# Mutational analysis of a minibinder against the toxin RelE

The target is the toxin RelE from Methanobrevibacter.

Target sequence: MTTEYTIKTYPKFDKEFKKLTKKCPSLEEDFERLKKVLLLDLKRGDHRLTQDRYNQIPGLGSKVKFPVFKIKKFRCKSIKEGNRSPFRFIFILSRKHNIIYFTECYYKSKQEIENKKRIQDICANYEIYFNE

Starting binder sequence: SKNLTPEQEKFKGYLNIVYLLQYLFGEISYEEFKELTKNANDKQKKALKFVYNKYLKFKKKVEKTGEETKEGYEDGYYNILVDAIDFYDKLIQ

The two are predicted to dock like this:
């Protein structure tokens, strides 16, 4: 029996996302589509993400027990750039718990590097955040 | 298979799209594609037709421009997938 992933979002991600929707009216629809594509990519790759759309984040330390990814290719209907929109999405993948946990989103011109401390803090307390 | 929930049936439609793209882009055989999609319903078949038509347009574009790069093919795959998901979602509303 195939186990489905539950997609959850961090409270600060929700605030960041809402802020970004002011710049891109289609972003809510675009994010729903992103989630579908992510689930399809996981199914296609037997729970592995090796495409250039998903860059695994290095340098998180040995205490981070889950792979963490940055999504760089994201189609935003409201922006002419096609697949190379200026938005970045960060998520933790837990195959063990069947969780996709979105931690952060940002506009690339405002922020180049993801918040590694946030990722580390969430992973250290994953039992709380994955079960909310 | 006849006991799929509405959400499972919807997701099967997305998987059918992926299987056709995998066939068209050379990742699986025609026989594998046929077996994986053999139970597609009418709306799912319409989505598959949409994928095929988008692929033909992509193929003509590559032929005209001569751009046969790995990145170009990956972008083509992704663009068709995204367009097909949107088409299928509207079709099943």
């Amino acid at each position: 029996m195939t186990t489905e992933y539950t997609i959850k979002t961090y409270p600060k991600f929700d605030k960041e996302f809402k802020k970004l929707t002011k710049k891109c009216p289609s972003l809510e629809e675009d994010f729903e589509r992103l989630k579908k594509v992510l689930l399809l990519d996981l199914k296609r790759g037997d729970h592995r993400l090796t495409q250039d759309r998903y860059n695994q984040i290095p340098g998180l330390g040995s205490k981070v027990k889950f792979p963490v990814f940055k999504i760089k290719k994201f189609r935003c209907k409201s922006i002419k750039e096609g697949n190379r929109s200026p938005f970045r999405f960060i998520f933790i993948l837990s195959r063990k718990h069947n969780i996709i946990y979105f931690t952060e989103c940002y506009y690339k011109s405002k922020q180049e590097i993801e918040n590694k401390k946030r990722i580390q803090d969430i992973c250290a307390n994953y039992e709380i955040y994955f079960n909310e | 298979s006849k006991n799929l929930t509405p959400e499972q049936e919807k997701f099967k439609g997305y998987l059918n799209i992926v299987y056709l793209l995998q066939y068209l882009f050379g990742e699986i055989s025609y026989e594998e594609f046929k077996e994986l999609t053999k139970n597609a319903n009418d709306k799912q078949k319409k989505a598959l037709k949409f994928v095929y038509n988008k692929y033909l347009k992509f193929k003509k574009k590559v032929e005209k421009t001569g751009e046969e790069t790995k990145e170009g093919y990956e972008d083509g795959y992704y663009n068709i997938l995204v367009d097909a998901i949107d088409f299928y979602d509207k079709l099943i509303q």

All structures and binding effects described here are computed predictions rather than measurements.

## Step 1: L81M and D86W

Together, L81M and D86W are predicted to be strongly deleterious. In helix 4 of the starting binder, L81 rests against target V37, and D86 forms a salt bridge with target R33. The variant cannot be placed reliably on RelE. Losing that charge pair while adding a bulky ring may contribute, but neither mutation is isolated.

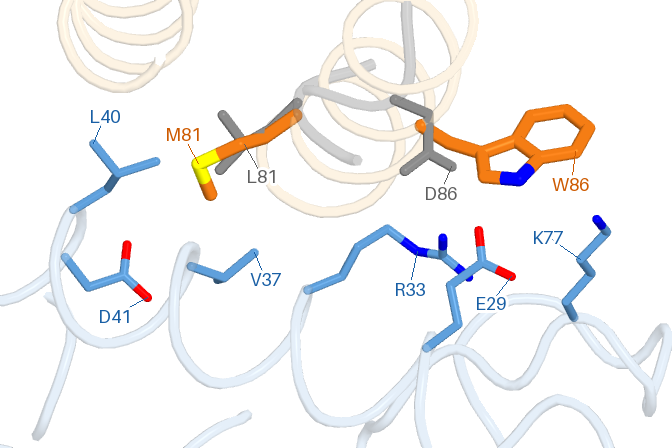
D86W and L81M near target E29, R33, V37 and K77, with old side chains gray, new ones orange and target residues blue. Throughout, dashed lines are the polar contacts of just the one model drawn; the description keeps to bonds found in a majority of the models.

## Step 2: E27D and Y77F

The E27D and Y77F pair is predicted to be neutral and is not carried forward. Shortening the binder's loop acid removes its salt bridge to target R44. In helix 4, F77 still lies against R44 but loses the tyrosine's hydrogen bond. Both polar links appear dispensable in this background.

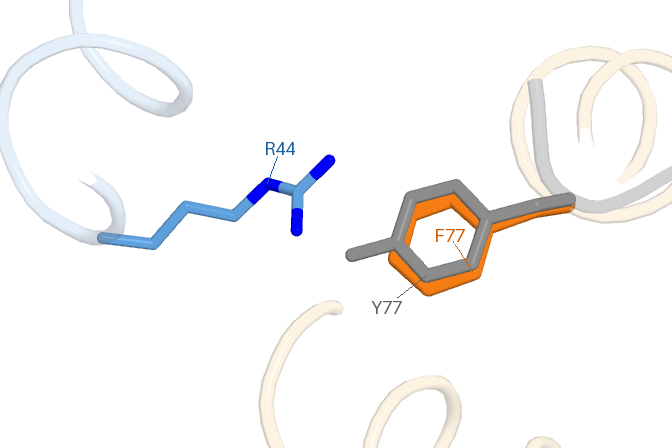
Y77F beside target R44.

## Step 3: Q22M and Y78M

With Q22M and Y78M, predicted affinity decreases. In binder helix 1, M22 settles against target R44, which Q22 only grazes. In helix 4, Y78 contacts target R53 and N83, whereas M78 contacts V37 and R53. A flexible chain may replace the broad ring poorly, although Q22M could share the cost.

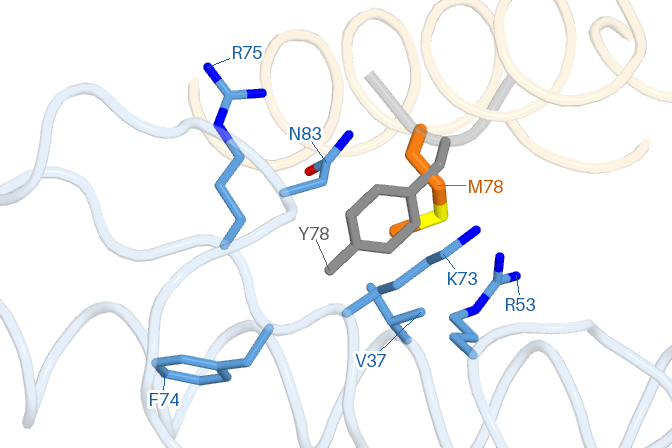
Y78M among target V37, R53 and N83.

## Step 4: D83Q and I85E

The variant carrying D83Q and I85E comes out far behind in the prediction. In helix 4, D83 pairs with target R75, while I85 lightly touches target R33, K36, V37 and L40. No dependable binding mode emerges for the variant. Removing a salt bridge and placing a charge beside nonpolar residues are both plausible causes.

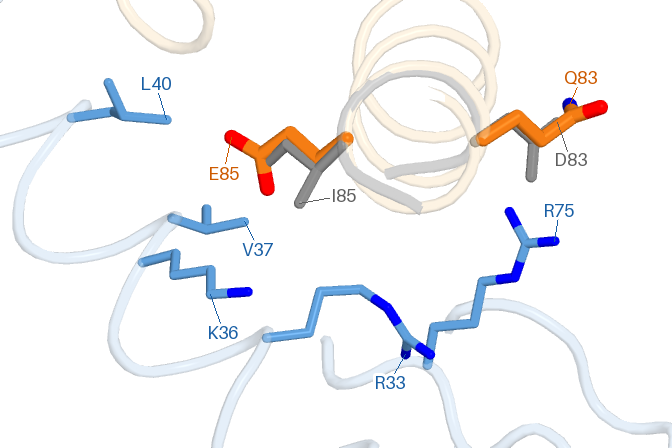
I85E and D83Q, overlaid on the earlier design's pose, near target R33, K36, V37, L40 and R75.

## Step 5: E27Q and L81Y

Combining E27Q with L81Y is predicted to be harmful. Q27 gives up the salt bridge to target R44. Y81 keeps leucine's contact with target V37, reaches L40 and hydrogen-bonds to D41. However, binder Y14 loses target K36, and binder L15 loses target L40. Despite some gains elsewhere, the larger ring may unsettle helix 1.

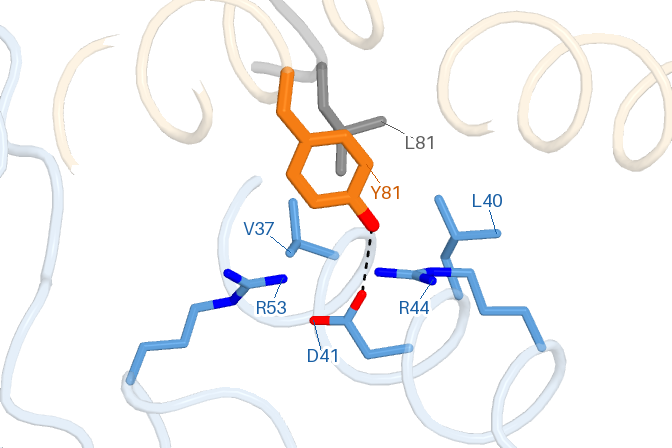
L81Y facing target V37, L40 and D41.

## Step 6: D75G and I85V

Predicted affinity decreases sharply with D75G and I85V. In helix 4, glycine removes the salt bridge to target K73 and may weaken the helix. V85 still brushes target K36 and L40 but no longer reaches R33 or V37. Binder L15 and L81 also lose their respective contacts with target L40 and V37, suggesting looser nonpolar packing.

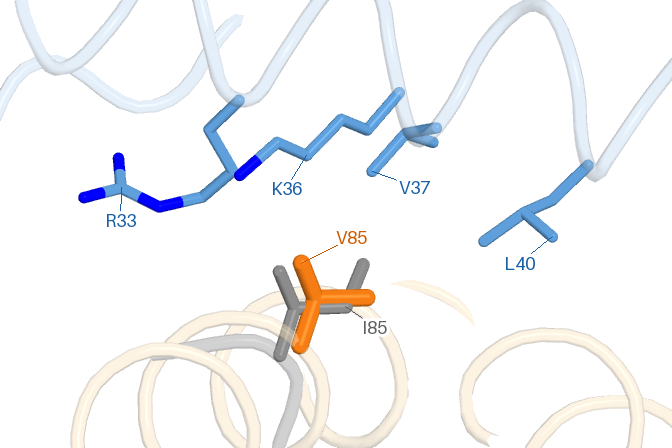
I85V near target R33, K36, V37 and L40.

## Step 7: Y78D and D83Q

Y78D with D83Q is predicted to be very harmful. The mutations remove the ring lying against target R53 and N83 and the charge paired with target R75. The resulting complex is too uncertain to interpret, so either loss could be responsible.

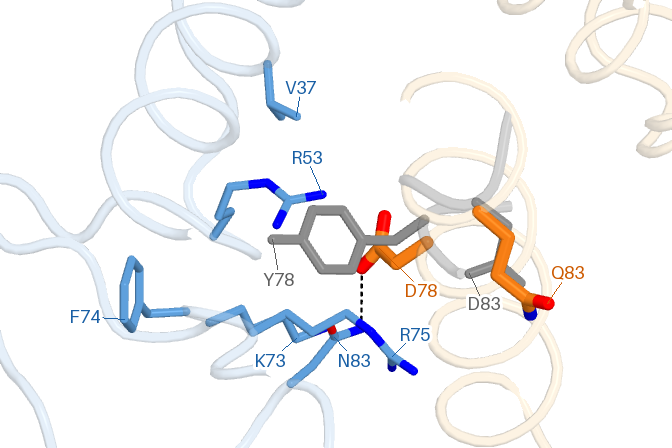
Y78D and D83Q near target R53, R75 and N83.

## Step 8: Y14E and Y77F

The Y14E and Y77F variant comes out behind in the prediction. In helix 1, E14 retains contact with target K36 and L40, exchanging a hydrogen bond to K36 for a salt bridge. F77 again loses the hydrogen bond to target R44. Since Y77F is tolerated in step 2, Y14E is the likelier cause, perhaps because a ring covers L40 better than an acid does.

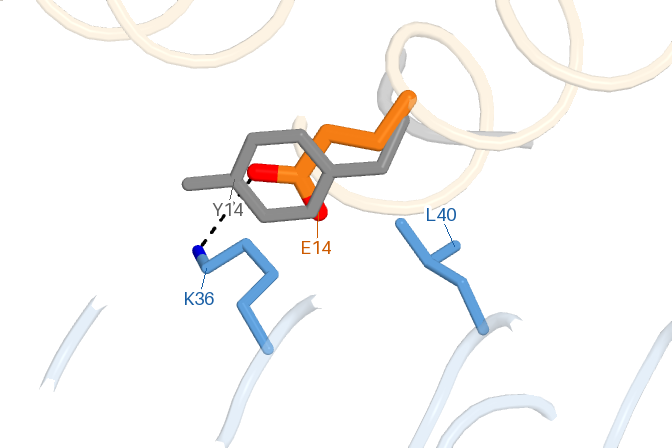
Y14E beside target K36 and L40.

## Step 9: Y14Q and Y78Q

Introducing Y14Q and Y78Q greatly decreases predicted affinity. Y14 ordinarily covers target K36 and L40, and Y78 meets target R53 and N83. With both rings replaced, the binder has no reliable placement, consistent with a need for large packing surfaces at one or both positions.

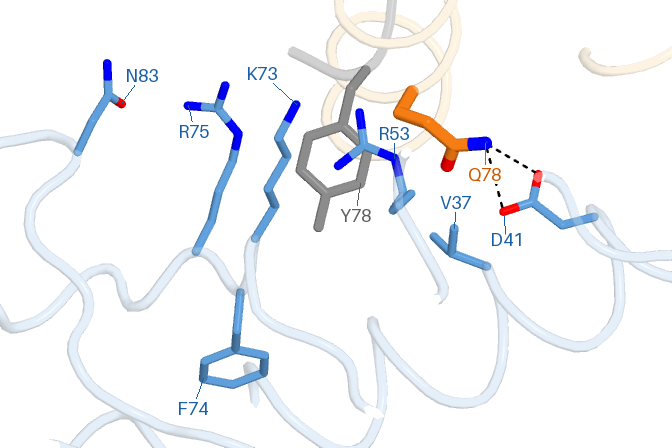
Y78Q among target V37, D41, R53 and N83.

## Step 10: E68Y and I92V

Together, E68Y and I92V are predicted to be beneficial, and this variant replaces the starting binder as the current lead. Neither loop position 68 nor helix 4 position 92 holds a persistent target contact before or after mutation. Elsewhere, binder E71 approaches the like-charged target D52, and binder D86 loses its packing against target R33 while keeping the salt bridge. These contacts do not explain the gain.

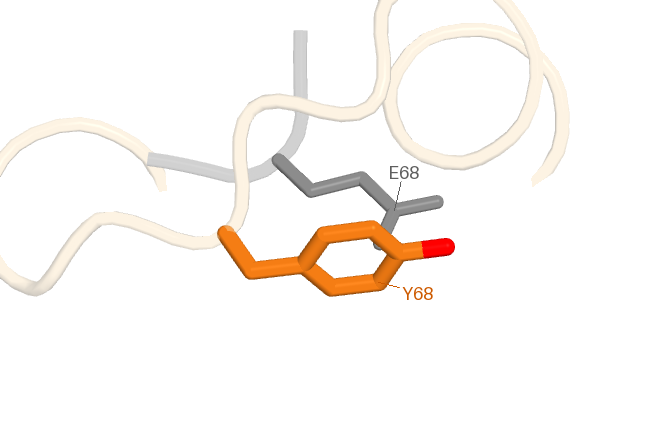
E68Y, with no target residue close enough to be drawn.

## Step 11: D86E and D89E

Against the current lead, D86E and D89E are predicted to be strongly deleterious. Both helix 4 acids keep their salt bridges, to target R33 and K36 respectively. E86 adds one to target K77 but remains near the acidic target E29. Binder Y14 loses its hydrogen bond to target K36. Longer acids may disturb the local fit, though the contacts hardly account for so large an effect.

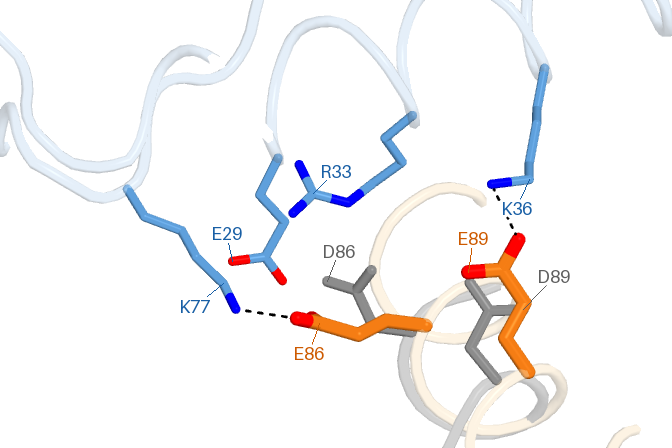
D86E and D89E near target E29, R33, K36 and K77.

## Step 12: L81H and V82Y

Predicted affinity decreases with L81H and V82Y. Both helix 4 positions retain their contacts, while H81 adds target L40 and Y82 adds target V37 to R33 and R75. Nearby, binder Y78 engages target D41 and leaves F74, N83 and the R75 backbone. The two new rings may crowd this region.

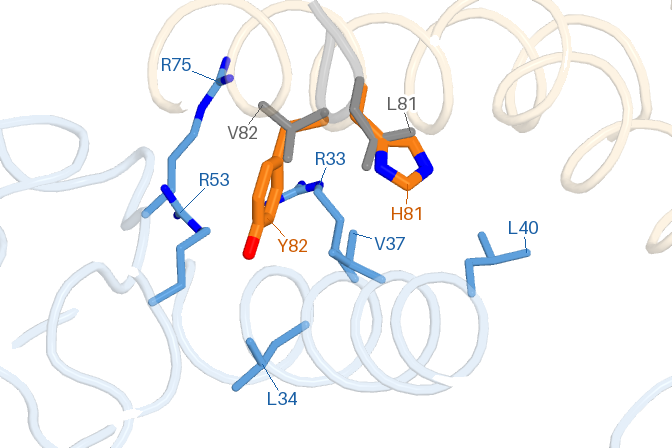
V82Y and L81H facing target R33, V37, L40 and R75.

## Step 13: Y14F and V82E

With Y14F and V82E, predicted affinity increases, and both join E68Y and I92V in the current lead. F14 stays against target K36 and L40 without the hydrogen bond, suggesting that the ring matters more than the hydroxyl. E82 preserves valine's packing against target R33 and R75 and adds salt bridges to R53 and R75. An acid plausibly suits this arginine cluster, although the two mutations are not tested separately.

Elsewhere, binder Y19 and Q22 engage target R44, and binder E27 switches its salt bridge from R44 to target R48.

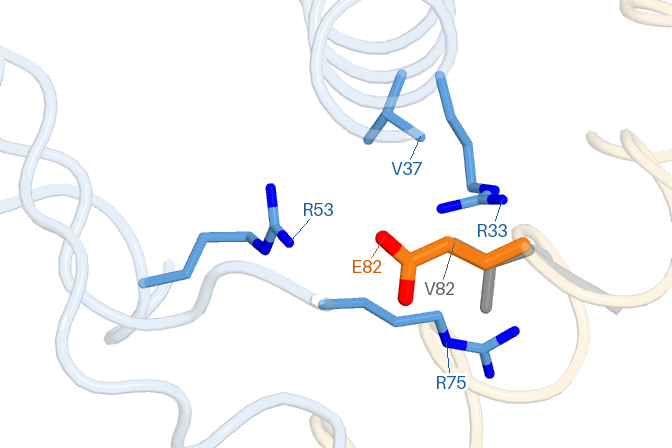
V82E among target R33, V37, R53 and R75.

## Step 14: S1N and N79G

S1N and N79G are predicted to be harmless but bring no gain, so the current lead stands. The binder's first residue has no lasting target contact in either form. In helix 4, position 79 hydrogen-bonds to target R75 through its own backbone, which glycine preserves, probably explaining the tolerance.

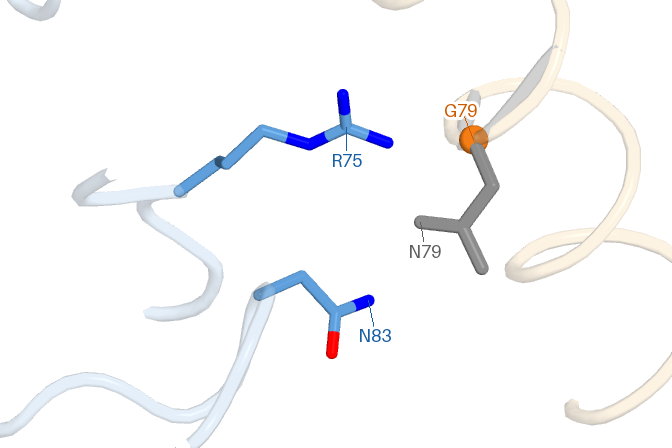
N79G beside target R75 and N83.

## Step 15: Y19W and Y78I

The Y19W and Y78I variant falls far behind in the prediction. In helix 1, W19 loses the tyrosine's contact with target R44. In the current lead, Y78 spans target V37, D41, Q51 and R53 and hydrogen-bonds to D41, whereas I78 touches R53, K73 and N83. Isoleucine lacks tyrosine's reach and hydroxyl, and new salt bridges elsewhere apparently fail to offset the combined losses.

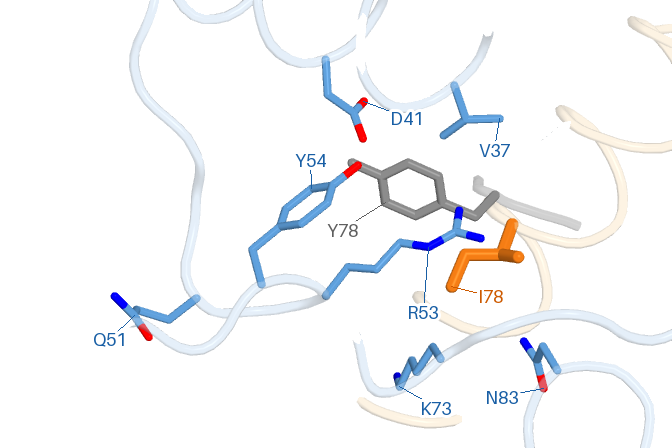
Y78I among target V37, D41, Q51, R53, K73 and N83.

## Step 16: E74H and L81T

Pairing E74H with L81T is predicted to be highly deleterious. In helix 4, E74 hydrogen-bonds to the backbone of target D52 and R53 despite the nearby charge of D52. H74 avoids that repulsion and bonds to target T50 and D52, but releases R53. The smaller, polar T81 loses target V37, and binder Y19 and Q22 lose interactions with target R44. These losses seem to outweigh any electrostatic relief.

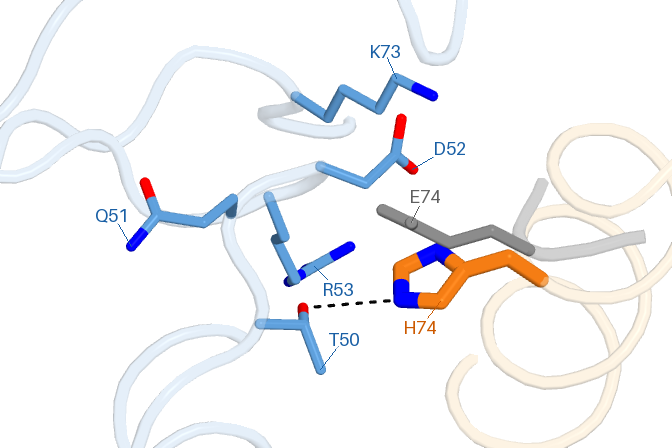
E74H near target T50, Q51, D52 and R53.

## Step 17: D75Y and L81Y

D75Y and L81Y produce a large decrease in predicted affinity. D75 pairs with target K73 and hydrogen-bonds to target N83, whereas Y75 merely skims N83. Y81 again adds target L40 and D41 to V37, and helix 1 again loses contacts, here those of Y19 and Q22 with target R44. Lost charge pairing and excess bulk may both contribute.

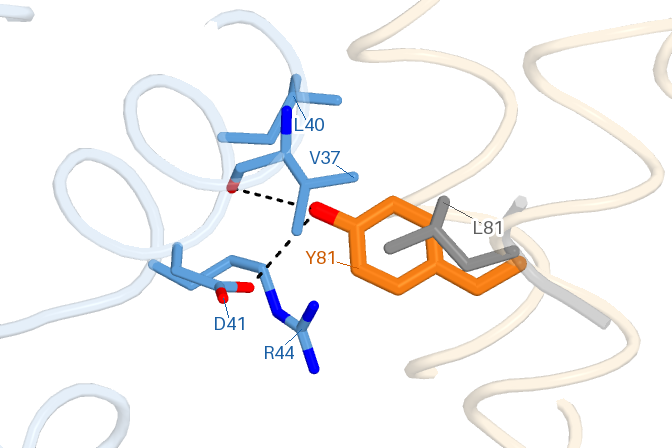
L81Y near target V37, L40, D41 and R44.

## The design carrying Y14F, E68Y, V82E and I92V

The best design overall is the lead from step 13. It comes out far ahead of the starting binder in the prediction, with a confidently modelled interface.

Final binder sequence: SKNLTPEQEKFKGFLNIVYLLQYLFGEISYEEFKELTKNANDKQKKALKFVYNKYLKFKKKVEKTGEYTKEGYEDGYYNILEDAIDFYDKLVQ

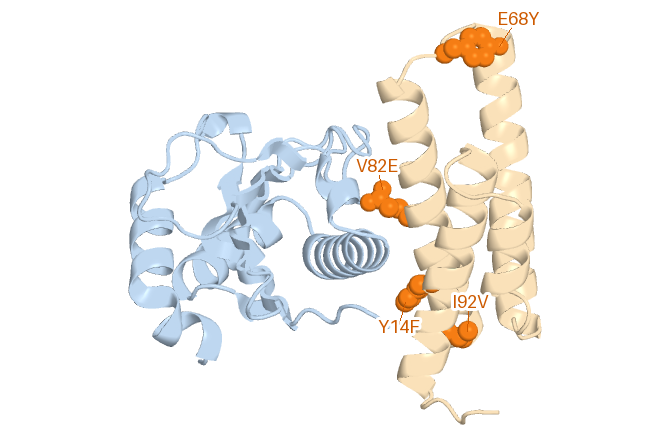
The final complex, with RelE pale blue, the binder pale orange and side chains that differ from the start shown as orange spheres.

## What the predictions favor against RelE

The predictions favor nonpolar packing over target V37 and L40, bordered by acids that meet the target's basic residues. Binder helix 1 covers L40 with F11, F14, L15 and V18, and position 14 appears to need a ring but no hydroxyl. Binder Y19 and Q22 hold target R44. In helix 4, the favored packing residues are tyrosine at 78, leucine at 81 and isoleucine at 85. Every variant replacing one of these three falls behind, though always alongside a second mutation.

The favored binder acids are D75 for target K73, E82 for R53 and R75, D83 for R75, D86 for R33 and D89 for K36, with binder E74 holding the target backbone at D52 and R53. Binder positions 27, 77 and 79 tolerate at least some change.

The predictions argue against removing these helix 4 acids, lengthening D86 and D89 together, giving up the rings at 14 and 78, or putting a ring or a small polar residue at 81. Added contacts alone are a poor guide, since several variants gain them locally while losing others across the interface.